Student: The target is acylphosphatase from Bacillota: MKTYKLLARGRVQGVGFRYTCTSLAKKVNVFGSVKNLANGDVEIILQGEGNNREEFITQIKNNQVNSAAQVESLEVIDTYDAQEMNDFQIRY

The starting nanobody, numbered sequentially along its chain, is: EVQLVESGGGLVQPGGSLRLSCAASDYTSSIKGVGWYRQAPGKGREFVAAILRSGSTFYADSVKGRFTISRDNSKNTVYLQMNSLRAEDTAVYYCAAELGRDYNRPYWGQGTQVTVSS

Backbone model:
């Protein structure tokens, strides 16, 4: 399963951003995980059909789902094949 | 070190209510939020609700309108009021306390079983 690793920068920790990602992922039918990084960034692992994946990315990138968060950048930093995921979880 | 103790689980009929409690040993500025998660047999752990230190609340779509998360700072306790319970709400419910930018592992409670059955 084609898998995308995204890096979100900005005011993305301590503002409910990870919870927002889980809700959006279920709404647009994508799978993966979301994790706070020690440097203040958020890592997102993403699997999904192209239209669904692009909708997820667009809403996050445009700050359409969480007014307390301010995503300043959202970049695909890796693409690889991995085992198919069937949910979207917060990881630690 | 934060220790979390969950309580309030049990057996309830569909349509019923339960209130879960998550008592913390130390409700300090290092705790940025408390969340509730649940895990049904054979499934992954699912986000349910969270409350941040700011008072902001977040809910999974599946529980929005039925569950309410709240906090009593005087008792160092976060509550999950669960109304209109359904069979699909059956799970072990866990609370977790999350630290801020210094990112430590979240502190998990032991879990409390909620069973919704007629």
């Amino acid at each position: 399963m084609k898998t995308y690793k995204l890096l979100a920068r900005g005011r993305v920790q301590g503002v409910g951003f990870r919870y927002t990602c889980t809700s959006l992922a279920k709404k647009v039918n994508v799978f993966g995980s979301v994790k706070n990084l020690a440097n203040g960034d958020v890592e997102i692992i993403l699997q999904g059909e192209g239209n669904n994946r692009e909708e997820f990315i667009t809403q996050i990138k445009n700050n359409q789902v969480n007014s307390a968060a301010q995503v300043e950048s959202l970049e695909v930093i890796d693409t690889y094949d991995a085992q198919e995921m069937n949910d979207f979880q917060i990881r630690y | 070190e934060v220790q979390l103790v969950e309580s309030g689980g049990g057996l309830v009929q569909p349509g019923g209510s339960l209130r879960l409690s998550c008592a913390a040993s130390d409700y300090t500025s290092s705790i940025k939020g408390v969340g509730w998660y649940r895990q049904a047999p054979g499934k992954g752990r699912e986000f349910v609700a969270a409350i941040l230190r700011s008072g902001s609340t977040f809910y999974a779509d599946s529980v929005k309108g039925r569950f309410t998360i709240s906090r009593d700072n005087s008792k160092n306790t976060v509550y999950l009021q669960m109304n209109s319970l359904r069979a699909e709400d059956t799970a072990v419910y866990y609370c977790a306390a999350e630290l801020g930018r210094d990112y430590n592992r979240p502190y998990w409670g032991q879990g409390t079983q909620v069973t919704v059955s007629s």

Tutor: All the structures and binding effects here come from computation, not measurement.

Student: Up, down, or flat: how does the nanobody mutation S56Y affect predicted binding?

Tutor: Down. S56, in CDR2, has no stable contact with the target, and the mutant has no reliable pose. Lost contacts cannot explain this, though tyrosine may be too bulky here.

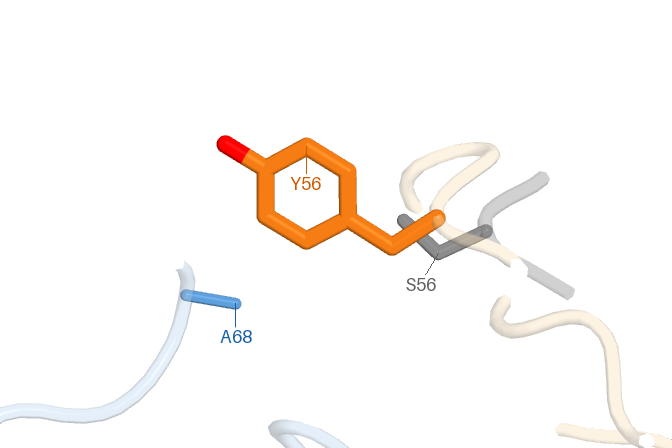
S56Y near target A68, with the old side chain gray, the new one orange and target residues blue. Each close-up shows one of several predicted models, with close polar atoms joined by dashes; the text counts only contacts that most of the models share.

Student: Up, down, or flat: predicted binding after A50I?

Tutor: Down, sharply. A50 in CDR2 rests against target Y19, and with isoleucine no dependable pose emerges. The space beside that ring probably fits only a small side chain.

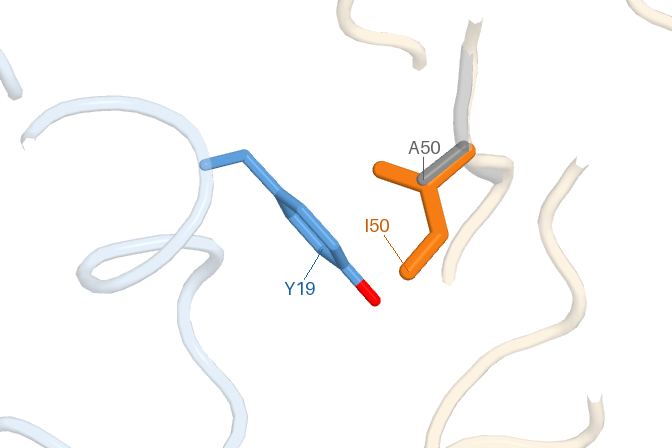
A50I overlaid on the incumbent's pose, with target Y19.

Student: Is F58I a neutral change for modelled binding?

Tutor: No, it's very detrimental. F58 in CDR2 lies against target G16 and Y19, whereas the mutant cannot be placed with confidence. Glycine leaves backbone exposed, which a flat ring may cover better than branched isoleucine.

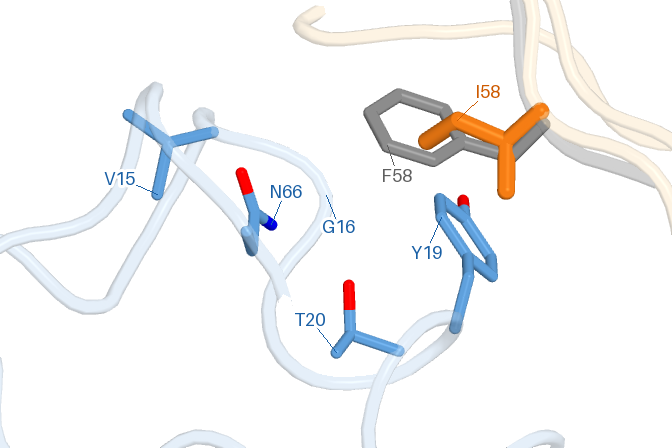
F58I overlaid on the incumbent's pose, near target G16 and Y19.

Student: Does R101D give better predicted affinity than the incumbent has?

Tutor: No, much poorer affinity. R101 in CDR3 has no consistent target contact, yet the mutant's pose is uncertain. Reversing the charge might disturb the loop, but the contacts offer no explanation.

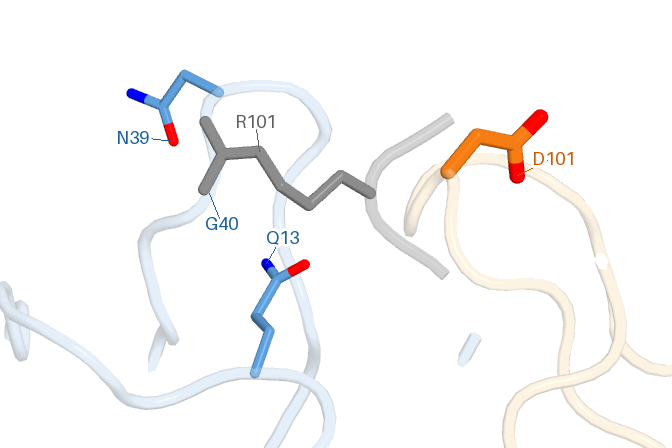
R101D overlaid on the incumbent's pose, near target Q13, N39 and G40.

Student: Is P106L predicted to bind better, worse, or the same as the incumbent?

Tutor: Far worse. P106 in CDR3 sits against target Y92, and leucine leaves no trustworthy pose. Proline both restrains the backbone and packs well against aromatic rings, so either role may be lost.

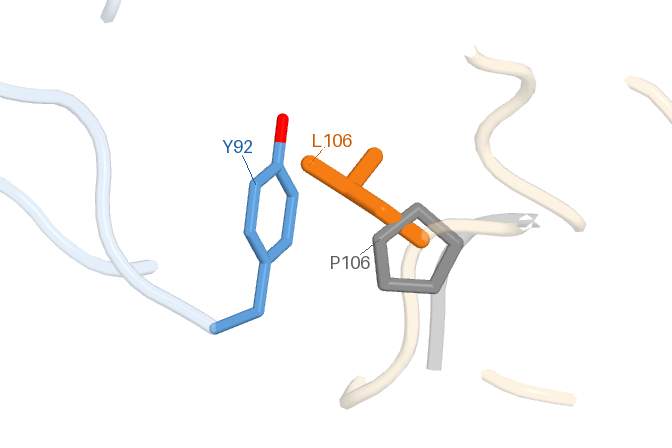
P106L overlaid on the incumbent's pose, with target Y92.

Student: Up, down, or flat: how do F58Y and Y103R together affect predicted binding?

Tutor: Up, by a lot, making this the incumbent. Y58 keeps the contacts with target G16 and Y19 and adds T20. In CDR3, Y103 lay against target N36 and A38; R103 instead touches G14 and makes a backbone hydrogen bond with N36.

Elsewhere, binder F47 gains a backbone hydrogen bond with target Q89, binder D61 meets target K26, and binder N104 meets target L37. Binder E46 loses its salt bridge to K26. The interface seems to settle differently, and neither mutation can be credited alone.

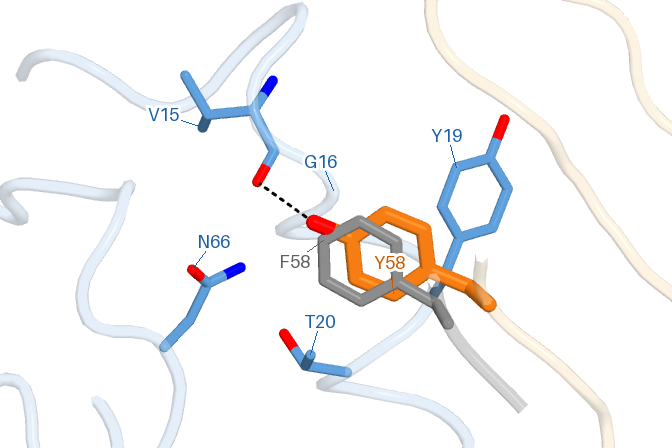
F58Y with target V15, G16, Y19, T20 and N66.

Student: Up, down, or flat: predicted binding after P106L on this new incumbent?

Tutor: Down, sharply again. The proline still lies against target Y92, and leucine again gives no reliable pose. Its importance appears to hold in both backgrounds.

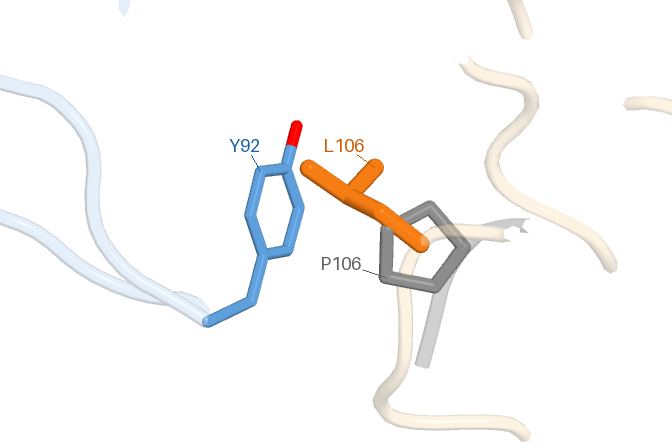
P106L overlaid on the incumbent's pose, beside target Y92.

Student: Is Y58R neutral as far as predicted binding goes?

Tutor: No, it's strongly detrimental. Y58 covers target G16, Y19 and T20, while the mutant has no convincing placement. A flexible, charged side chain probably suits this uncharged patch poorly.

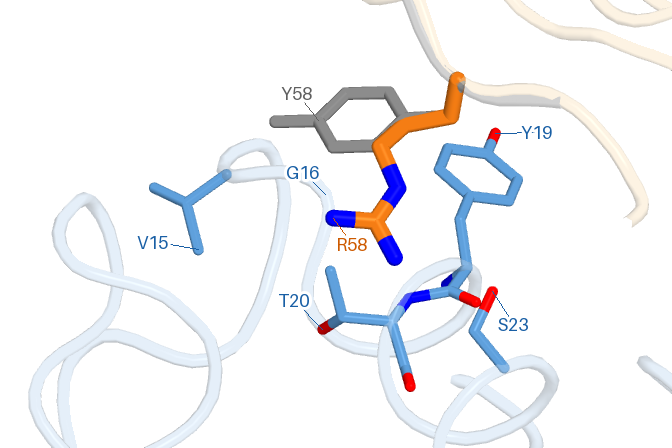
Y58R overlaid on the incumbent's pose, near target G16, Y19 and T20.

Student: Do Y58W and E98F together improve on the incumbent's predicted affinity?

Tutor: No, affinity is much poorer, with no dependable pose. E98 in CDR3 forms a salt bridge with target R18 and a hydrogen bond with target Y92, and phenylalanine can make neither. Tryptophan may also be too large for the patch Y58 covers. Either mutation could be responsible.

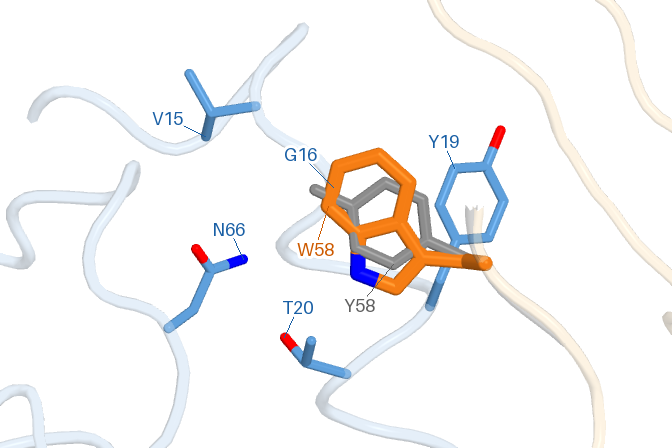
Y58W overlaid on the incumbent's pose, near target G16, Y19 and T20.

Student: Is the mutant with R103Y and P106A better, worse, or the same in modelled binding?

Tutor: Far worse. Y103 still touches target G14 but lacks the backbone hydrogen bond with N36, and A106 still meets target Y92. Binder F47 loses its contacts with target Q89 and I90, and binder Y37 no longer packs against Y92.

Binder E46 regains its salt bridge to target K26, and binder E98 adds contacts with Y19 and Y92, but these apparently do not compensate. The two mutations' effects cannot be separated.

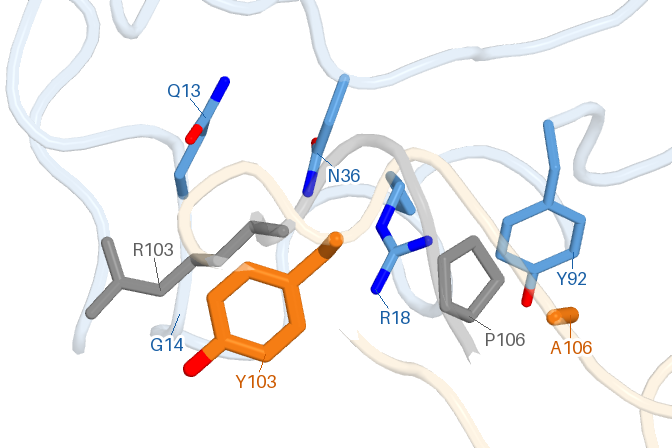
R103Y and P106A with target Q13, G14, R18, N36 and Y92.

Student: Up, down, or flat: how does Y59F affect predicted binding?

Tutor: Flat, so the incumbent stays. Either ring at this CDR2 position only grazes target S23, suggesting that the hydroxyl contributes little.

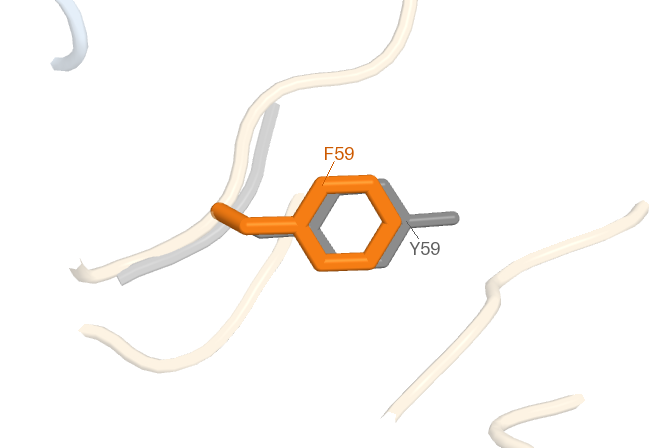
Y59F, with no target residue close enough to draw.

Student: Up, down, or flat: predicted binding after N104S?

Tutor: Up, and this mutant becomes the incumbent. N104 in CDR3 touches target N36, L37 and A38, while serine keeps just the first two. A smaller polar residue may fit more comfortably, although the contacts alone do not explain the gain.

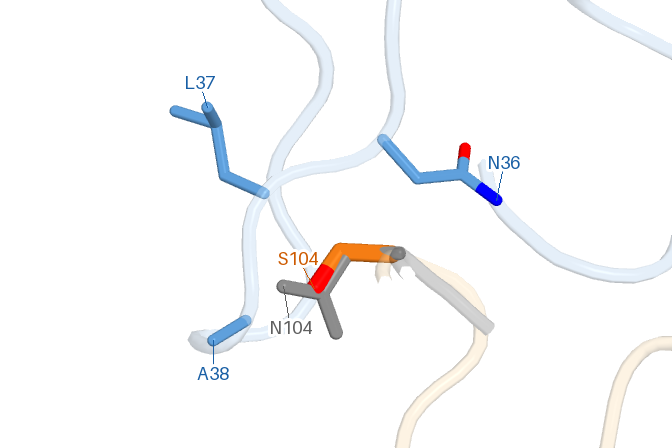
N104S with target N36, L37 and A38.

Student: Is L52Q a neutral change for computed binding?

Tutor: No, it's highly detrimental. L52 in CDR2 makes a hydrophobic contact with target V15. With glutamine the nanobody adopts a different pose, and Q52 only brushes target Q13, G14 and V15. A polar amide is probably a poor partner for valine.

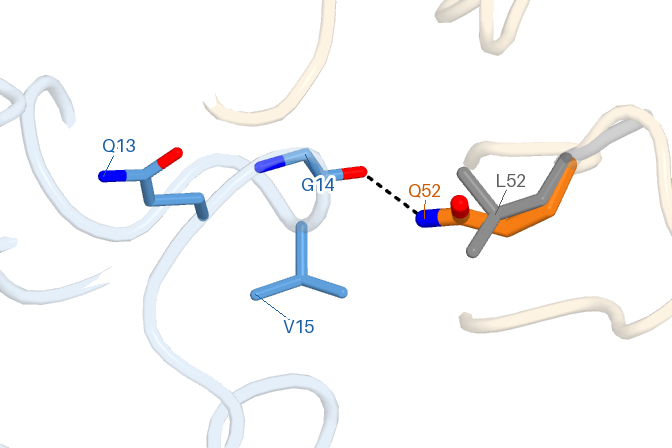
L52Q with target Q13, G14 and V15, the old binder overlaid on the new pose.

Student: Does R53W give better predicted affinity than the incumbent has?

Tutor: Yes, better affinity, so it is carried forward. Neither residue at this CDR2 position holds a stable target contact. An effect on loop shape or charge is possible, but the contacts leave the gain unexplained.

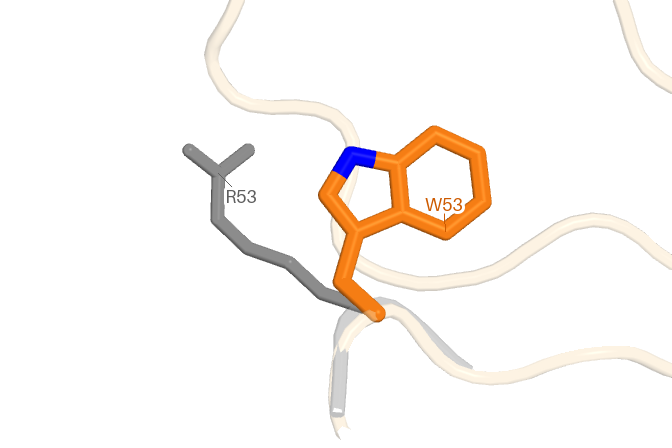
R53W, with no target residue near enough to draw.

Student: Is the mutant with A50V and E98K predicted to bind better, worse, or the same?

Tutor: Far worse, with no reliable pose. Valine adds bulk where A50 meets target Y19. Lysine replaces the acid that engages target R18 and Y92, and would put a positive charge beside the arginine. Both are plausible causes.

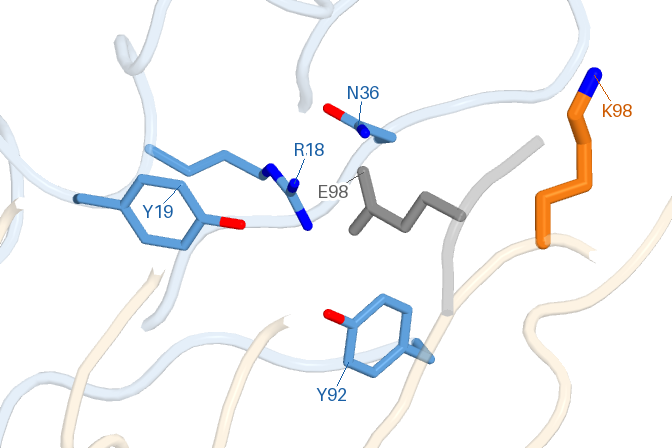
E98K overlaid on the incumbent's pose, with target R18, Y19, N36 and Y92.

Student: Up, down, or flat: how does Y58L affect predicted binding?

Tutor: Down, steeply. The ring over target G16, Y19 and T20 is gone, and the pose becomes uncertain. As with isoleucine, being hydrophobic seems insufficient here.

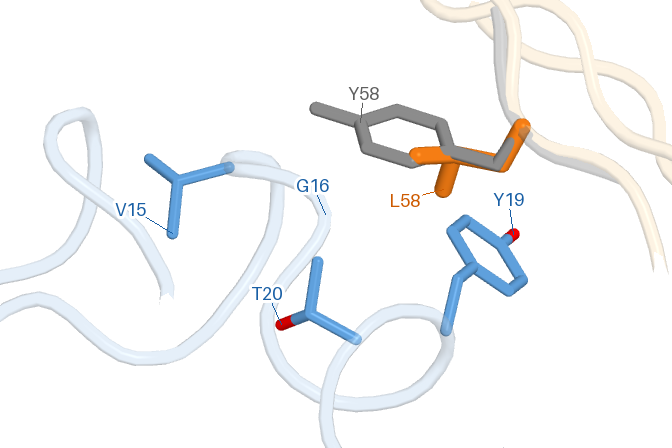
Y58L overlaid on the incumbent's pose, with target V15, G16, Y19 and T20.

Student: Which design is best overall?

Tutor: The one carrying R53W, F58Y, Y103R and N104S. It has a confidently modelled interface and is predicted to bind far better than the start.

Its sequence is: EVQLVESGGGLVQPGGSLRLSCAASDYTSSIKGVGWYRQAPGKGREFVAAILWSGSTYYADSVKGRFTISRDNSKNTVYLQMNSLRAEDTAVYYCAAELGRDRSRPYWGQGTQVTVSS

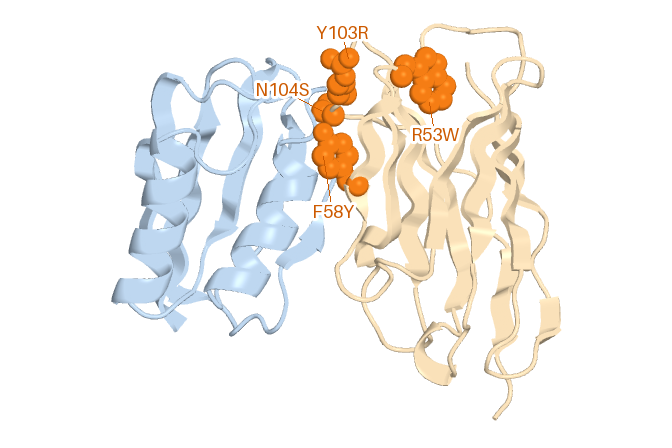
The final complex, with the target pale blue, the binder pale orange and the changed side chains as orange spheres.

Student: What does this target want from a binder?

Tutor: In CDR2, the predictions favor a tyrosine or phenylalanine ring at 58 over target G16 and Y19, small alanine at 50 beside Y19, and hydrophobic leucine at 52 against V15. In CDR3, they favor acidic E98 facing target R18 and Y92, proline at 106 against Y92, and small serine at 104 beside N36 and L37. R103 is favored in combination with Y58.

Framework residues Y37, F47 and W108 supply aromatic packing around target Y19, I90 and Y92, though no mutant tests them. Away from direct contact, the predictions prefer W53 and keeping S56 and R101.

They argue against bulk at 50, a polar amide at 52, aliphatic or charged residues at 58, and leucine at 106. Replacing E98 also looks risky, although it only ever changes alongside another mutation.